# Substitutions in a minibinder against a DUF6673 family protein

The target is a DUF6673 family protein from Filifactor alocis, possibly a single domain of it. Its site is mostly helical, with aromatic and aliphatic side chains alongside polar and charged ones.

Target sequence: MAQFKRRNNVLDLDFDGVLFTVDPTKKEFLNAVNNFRKKAVEMQDLSDSEDFAKSFESALKGLVGCIDEMLGENAAKKIFGDSEINLFDCLDVIEYVMNSLQEFNAEKSKKYNIARVAR

Starting binder, 67 residues: MKDQLEYLKAVLRFFKKQYDKLVERFESSSNLSDDEIEMYLNIIEFFESIIFFLEKIIKLFEKYLRN

Predicted complex (target, then binder):
């Protein structure tokens, strides 16, 4: 019976009624992180002395990809709807995810410390 | 573009501050379960990757502004 442990690891996110869940202990989460790091390396390896617009598009695709792998297929489109997706809106989503993960992790640490503190 | 660069730098400083808080909490924690350790390490890796990527974006904007 693993239902109890599974619910302890799941963070719920709400973007104006668009709901997602994230489990930071799952391999899917780490895979999304690894893919994102790979795209950052590829951006640096593009010796882009000529084409800012292409490098910028690559950066934007990297952030959209991070959002979609973290939150699920087409997550960025679901969050932004018909609006044009831009770099800063993607960073705002990522900041929300980062802050939510930090708070979730801190709350879990606090619960364990309180429960395990014996005199 | 110059205002956007300053905004990106402010975001980077904020992310680094949040990263430092996370690492400090991890290092000061004791008796963590395997799941708790894994969660910390995965979230830390995510923060590091975001910071690394944002630093590259900032360098891209800086290069463009110099040209």
């Amino acid at each position: 019976m693993a239902q109890f442990k599974r619910r302890n690891n799941v963070l719920d996110l709400d973007f104006d009624g668009v709901l997602f869940t994230v489990d930071p202990t799952k391999k899917e989460f780490l895979n999304a992180v690894n893919n994102f790091r790979k795209k950052a390396v590829e951006m640096q390896d593009l010796s882009d002395s000529e084409d800012f617009a292409k490098s910028f598009e690559s950066a934007l695709k990297g952030l959209v990809g991070c959002i979609d792998e973290m939150l699920g297929e087409n997550a960025a489109k679901k969050i932004f709807g018909d609006s044009e997706i831009n770099l800063f809106d993607c960073l705002d989503v990522i900041e929300y995810v980062m802050n939510s993960l930090q708070e979730f992790n801190a709350e879990k640490s606090k619960k364990y410390n309180i429960a395990r503190v014996a005199r | 573009m110059k205002d956007q660069l300053e905004y990106l730098k402010a975001v980077l400083r904020f992310f680094k501050k949040q990263y430092d808080k996370l690492v400090e909490r991890f290092e000061s924690s004791s008796n963590l379960s395997d799941d708790e350790i894994e969660m910390y390490l995965n979230i830390i890796e995510f923060f590091e990757s975001i910071i690394f990527f944002l630093e590259k974006i900032i360098k891209l904007f800086e290069k463009y502004l110099r040209n």

All structures and binding outcomes here are computed, not measured. Each design is made from the parent, the best binder so far, and its substitutions carry forward only if it improves on that parent.

## 1. Phe15Tyr + Tyr40Glu

Binder Phe15, in helix 1, lies against target Glu95 and Met98. Binder Tyr40, in helix 2, touches target Asn105 and hydrogen-bonds to Ser109. Given this pair, the model expects greatly diminished binding. Tyr15 keeps both contacts, but Glu40 loses the Ser109 bond and binder Arg25 loses its hydrogen bonds, suggesting a disrupted polar patch.

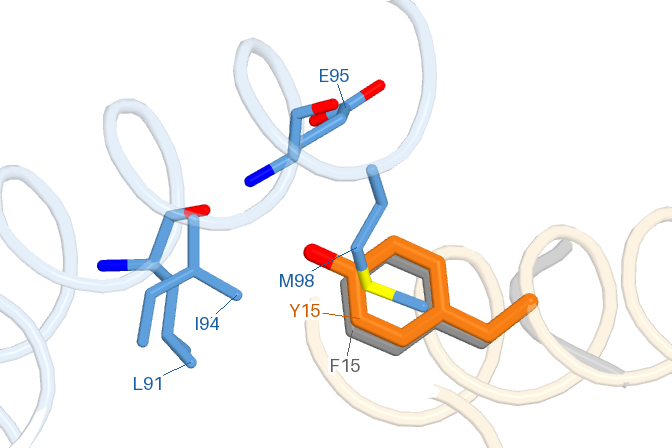
Phe15Tyr (old side chain gray, new orange) with target Leu91, Ile94, Glu95 and Met98 (blue). Each close-up shows one of several predicted models, with close polar atoms joined by dashes; some don't hold up in repeat predictions, and the text doesn't count them.

## 2. Gln18Met + Asn42Val

Binder Gln18 hydrogen-bonds to target Gln102, and binder Asn42 to the target's Pro24 backbone. Honestly, the mutant looks like a step backward in predicted binding. Val42 rests against target Phe29 and Leu30, but both side-chain hydrogen bonds disappear, and nonpolar contact apparently cannot compensate.

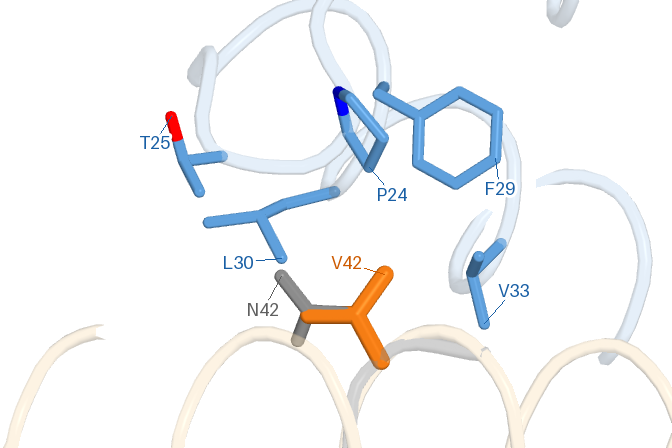
Asn42Val with target Pro24, Phe29 and Leu30.

## 3. Gln18Val + Ile43Leu

Binder Gln18 bonds to target Gln102, while binder Ile43 meets target Pro24, Leu101 and Asn105. Variant versus parent in modelled binding: about a tie. Val18 touches Gln102 without bonding, and Leu43 trades Pro24 for target Phe29. New packing may offset the lost bonds.

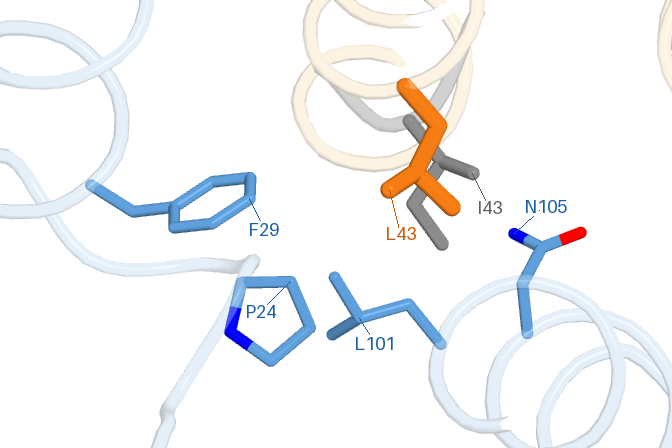
Ile43Leu with target Pro24, Phe29, Leu101 and Asn105.

## 4. Met39Ile + Phe46Ile + Phe53Thr

Along helix 2, Met39 reaches target Phe104 and Lys108, Phe46 sits among target Phe29, Met70, Val97 and Leu101, and Phe53 among target Phe36, Met43 and Leu63. Given these substitutions, expected binding falls sharply. Of those partners, Ile39 keeps neither, Ile46 only Phe29, and Thr53 only Met43. The hydrophobic pockets are probably underfilled.

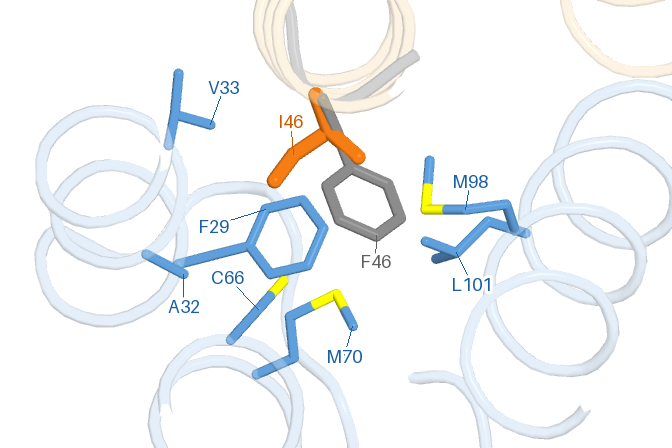
Phe46Ile with target Phe29, Met70, Met98 and Leu101.

## 5. Lys21Asp + Phe52His + Phe61Leu

Binder Lys21 grazes target Gln102, binder Phe52 meets target Ala40, and binder Phe61 contacts target Phe52 and Phe56. The prediction looks like a step backward. His52 keeps Ala40, but Leu61 retains only Phe56, and binder Glu45 loses its salt bridge to target Arg37. Either loss could contribute.

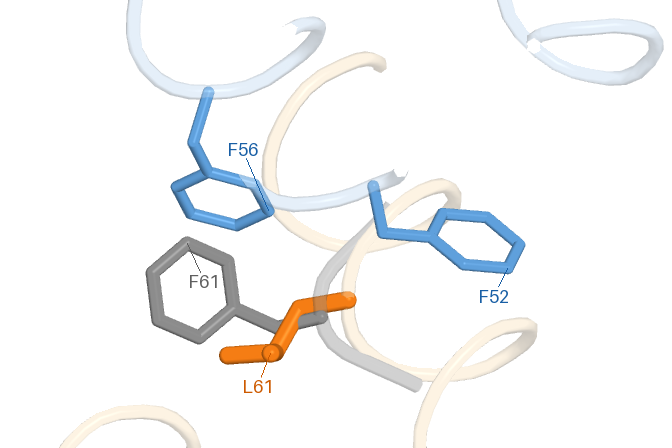
Phe61Leu with target Phe52 and Phe56.

## 6. Leu8Tyr + Arg25Lys + Lys56Arg

Binder Leu8 touches target Phe88, Arg25 hydrogen-bonds to target Gln102 and Asn105, and Lys56 meets target Met43 and Gln44. Variant versus parent in predicted binding: a large advantage to the parent. Tyr8 adds target Leu87 and Leu91, Arg56 drops Met43, and Lys25 makes neither bond. Lysine may lack the reach of arginine's guanidinium group.

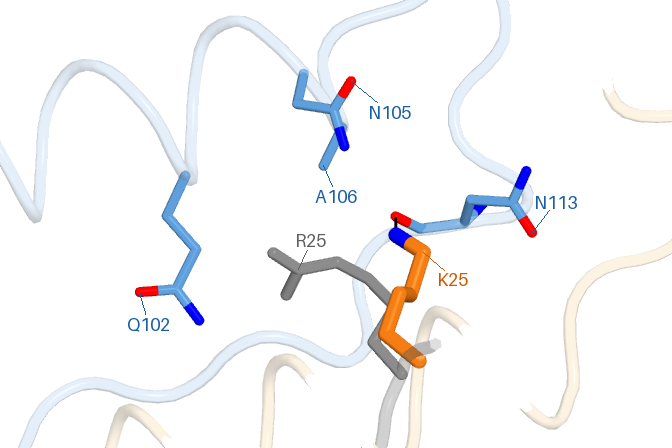
Arg25Lys with target Gln102, Asn105 and Ala106.

## 7. Glu36Pro + Phe46Ile + Leu60Phe

Binder Glu36 brushes target Lys108 and Tyr112, Phe46 fills the pocket beside target Phe29, and Leu60 meets target Phe52 and Ser55. Given this combination, the model expects much weaker binding. The binder cannot be placed reliably, so contacts offer no explanation. Proline may disturb helix 2 while isoleucine underfills the pocket.

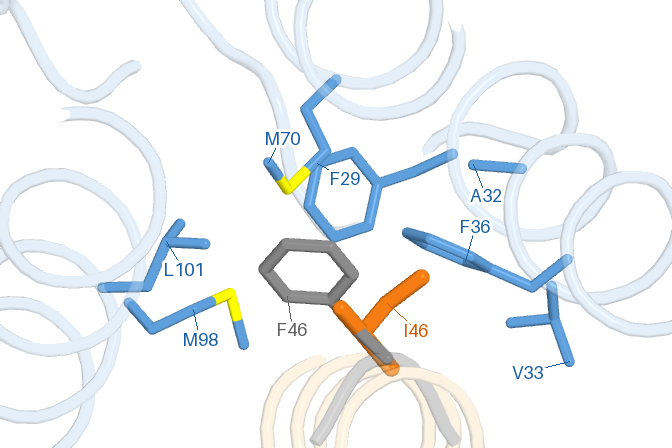
Phe46Ile with target Phe29, Val33, Phe36 and Met98.

## 8. Leu22Ala + Tyr40Phe + Phe53Arg

Binder Leu22 skims target Gln102 and Asn105, Tyr40 bonds to target Ser109, and Phe53 nestles beside target Phe36 and Leu63. Honestly, the prediction looks like a long step backward. No dependable bound arrangement emerges. Burying arginine's charge would plausibly be costly, and Phe40 lacks the bonding hydroxyl.

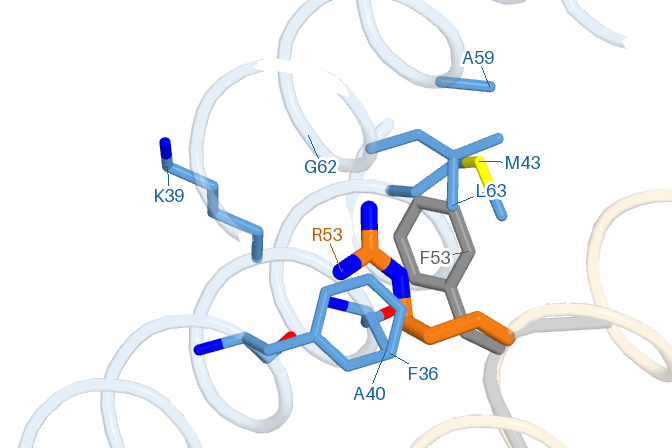
Phe53Arg, laid onto the parent's pose, with target Phe36, Met43 and Leu63.

## 9. Gln4Ala + Leu22Gln

In helix 1, Gln4 rests on target Phe88, and Leu22 lightly contacts target Gln102 and Asn105. Against this variant, the parent has a wide advantage in computed binding. Ala4 keeps Phe88, and Gln22 bonds to both polar residues, but binder Arg25 loses its Asn105 bond. Competition for partners is possible, though it hardly explains so large a drop.

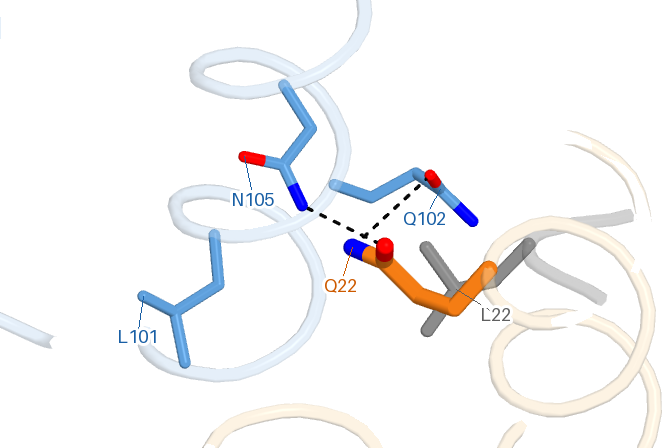
Leu22Gln with target Leu101, Gln102 and Asn105.

## 10. Arg25Glu + Phe53Met + Leu60Ile

Binder Arg25 bonds to target Gln102 and Asn105, Phe53 occupies the pocket at target Phe36, and Leu60 touches target Phe52 and Ser55. Given these changes, expected binding is greatly diminished. Ile60 keeps its partners, but Glu25 loses both bonds and Met53 misses target Lys39 and Ala59. Flexible methionine may replace a flat ring poorly.

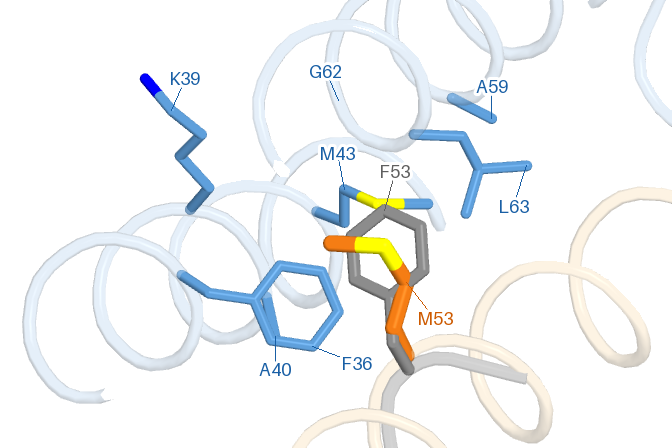
Phe53Met with target Phe36, Lys39, Ala59 and Leu63.

## 11. Phe53Met + Leu54Phe + Leu60Gly

Beside the pocket-filling Phe53, binder Leu54 grazes target Leu91, and Leu60 covers target Phe52 and Ser55. The mutant looks like a major setback in predicted binding. Phe54 settles against Leu91, but Met53 again fills less of the pocket. Gly60 gives up side-chain packing and may loosen the helix.

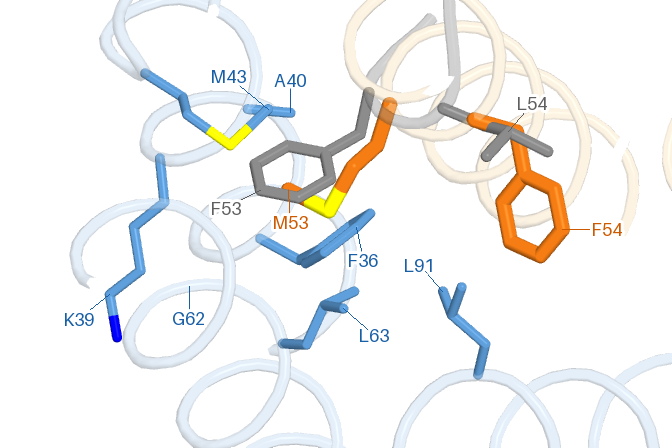
Phe53Met + Leu54Phe with target Phe36, Met43, Leu63 and Leu91.

## 12. Glu36Ala + Ile43Leu + Leu60Asp

Binder Glu36 brushes target Lys108, Ile43 meets target Pro24, Leu101 and Asn105, and Leu60 leans on target Phe52. Variant versus parent in modelled binding: the parent, by far. Ala36 only grazes Asn105, Leu43 contacts target Met98 and Leu101, and Asp60 scarcely reaches Phe52. Since design 3 tolerates Leu43, aspartate beside an aromatic surface is a likelier culprit.

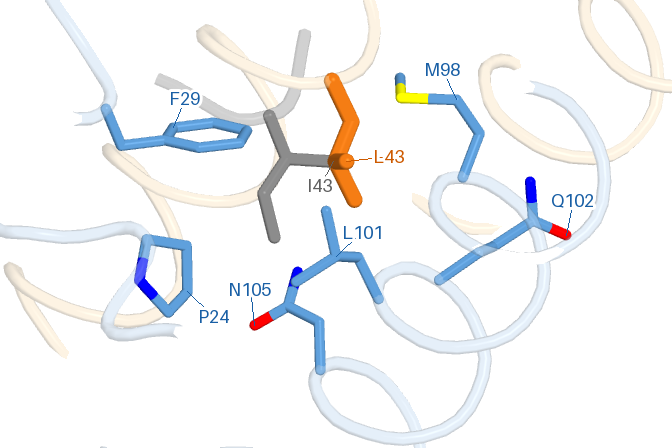
Ile43Leu with target Pro24, Met98, Leu101 and Asn105.

## 13. Arg25Trp + Tyr64Met

Binder Arg25 bonds to target Gln102 and Asn105, and binder Tyr64 touches target Phe52. Given this pair, the model expects far weaker binding. Met64 keeps its contact. Trp25 bonds instead to target Ser109, which binder Tyr40 releases, so the bulky ring seems to upset the polar network.

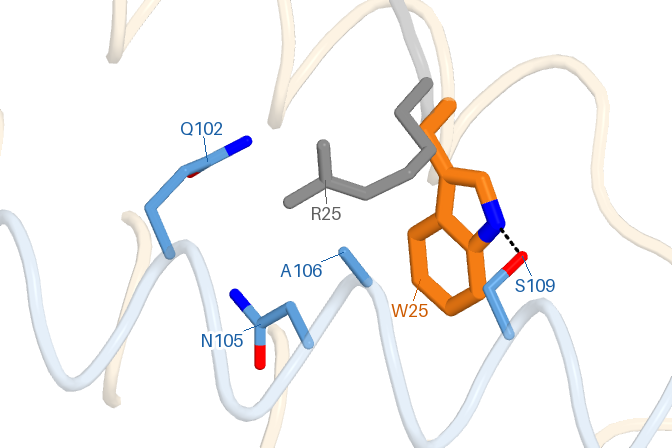
Arg25Trp with target Gln102, Asn105 and Ser109.

## 14. Tyr7Val + Phe46Tyr + Phe52Arg

Binder Tyr7 hydrogen-bonds to target Asp92, Phe46 reaches target Val97 and Leu101, and binder Phe52 covers target Ala40. Honestly, predicted binding takes a step backward. All those contacts disappear, although Tyr46 stays in the pocket and adds target Phe36. Its hydroxyl may suit the nonpolar surroundings poorly, but the effects cannot be separated.

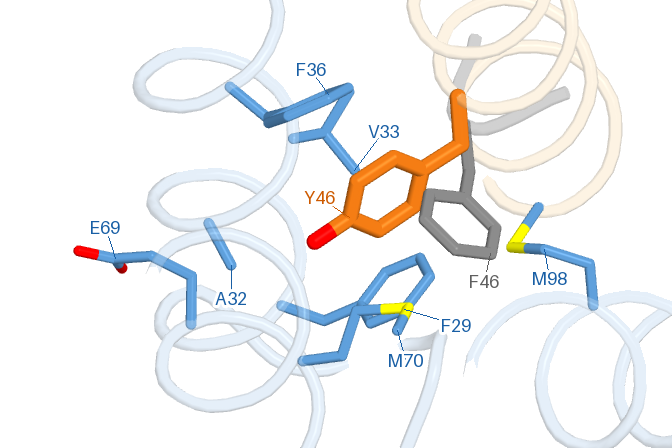
Phe46Tyr with target Phe29, Phe36, Met70 and Met98.

## 15. Gln18Glu + Tyr64Glu

Binder Gln18 bonds to target Gln102, and binder Tyr64 lies against target Phe52. Variant versus parent in predicted binding: advantage to the variant, which becomes the parent. Both glutamates preserve those contacts, while binder Asn42, Leu54 and Ile57 gain target Leu30, Leu91 and Leu63, respectively. Closer seating or a stronger hydrogen-bond acceptor at position 18 may help.

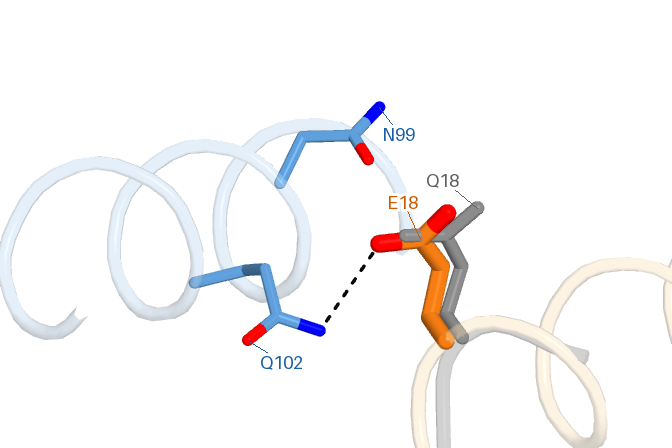
Gln18Glu with target Asn99 and Gln102.

## 16. Met39Glu + Ile50Ala + Leu60Met

Binder Met39 lies along target Phe104, Asn105 and Lys108. Ile50 contacts target Phe36, Ile94 and Met98, and Leu60 meets target Phe52 and Ser55. Given these substitutions, the model expects improved binding, and all three carry forward. Glu39 hydrogen-bonds to Asn105 and forms a salt bridge with Lys108, while Met60 adds target Phe56. These gains probably outweigh Ala50 retaining only Met98.

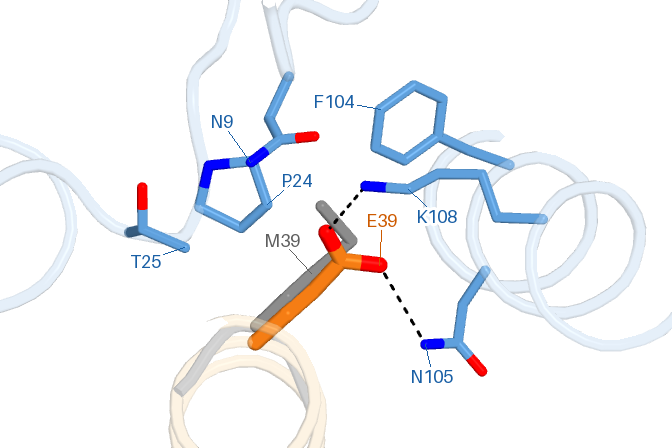
Met39Glu with target Pro24, Phe104, Asn105 and Lys108.

## 17. Ser28Asn + Ser30Lys

Binder Ser28, in helix 1, has no lasting target contact, and Ser30, in the loop, grazes target Arg116. Honestly, the prediction looks like a wash, and the parent stays. Asn28 and Lys30 are no more engaged, presumably because they lie at the margin of the interface.

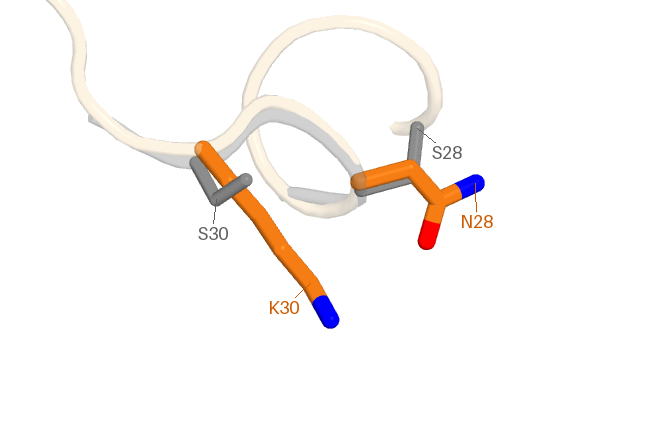
Ser28Asn + Ser30Lys, with no target residue near enough to draw.

## 18. Phe47Trp + Ser49Lys

Binder Phe47 rests against target Met98 and Gln102, and binder Ser49 skims target Val33, Phe36 and Arg37. Variant versus parent in computed binding: a large advantage to the parent. Trp47 bonds to Gln102 as binder Arg25 loses that partner, and Lys49 presses against Arg37. Crowding and like-charge repulsion are both plausible.

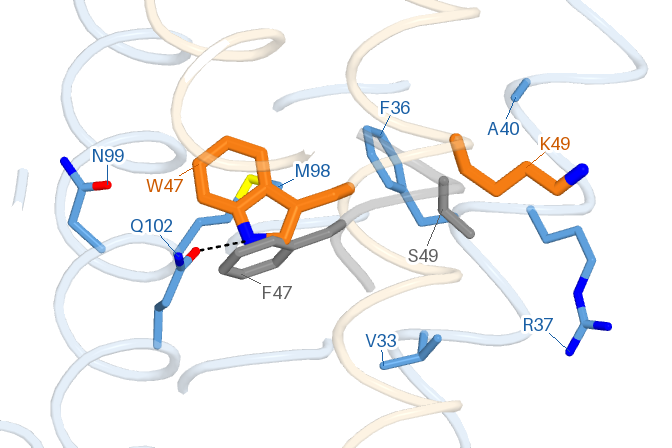
Phe47Trp + Ser49Lys with target Arg37, Met98 and Gln102.

## What the predictions favor

Design 16 is the best overall, carrying Gln18Glu + Met39Glu + Ile50Ala + Leu60Met + Tyr64Glu. Its interface is modelled with confidence, and its predicted binding is far better than the starting binder's.

Final sequence: MKDQLEYLKAVLRFFKKEYDKLVERFESSSNLSDDEIEEYLNIIEFFESAIFFLEKIIKMFEKELRN

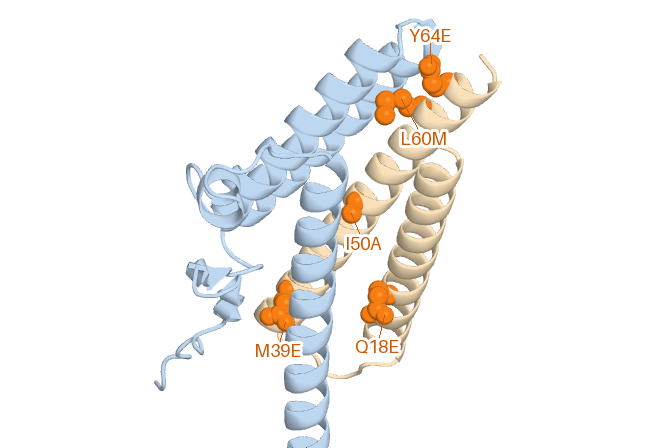
The final complex, with the target pale blue, the binder pale orange and substituted side chains as orange spheres.

Every design combines substitutions, so preferences at single positions are inferences. The predictions favor phenylalanine at binder positions 46 and 53, filling the pockets around target Phe29 and Phe36. They also favor methionine or leucine at 60 and phenylalanine at 61, against target Phe52 and Phe56. Position 50 can be small, at least alongside binder Glu39 and Met60.

The target's polar stretch from Gln102 to Ser109 is best served by binder Arg25, the hydroxyl of Tyr40, and glutamates at 18 and 39, the latter pairing with target Lys108. Binder Asn42 adds a hydrogen bond to the target backbone.

The predictions argue against shrinking either pocket ring or making it polar, placing glycine or aspartate at 60, and putting positive charge beside target Arg37. They also disfavor replacing binder Arg25 or adding neighbors that compete for its partners, even when those neighbors form hydrogen bonds of their own.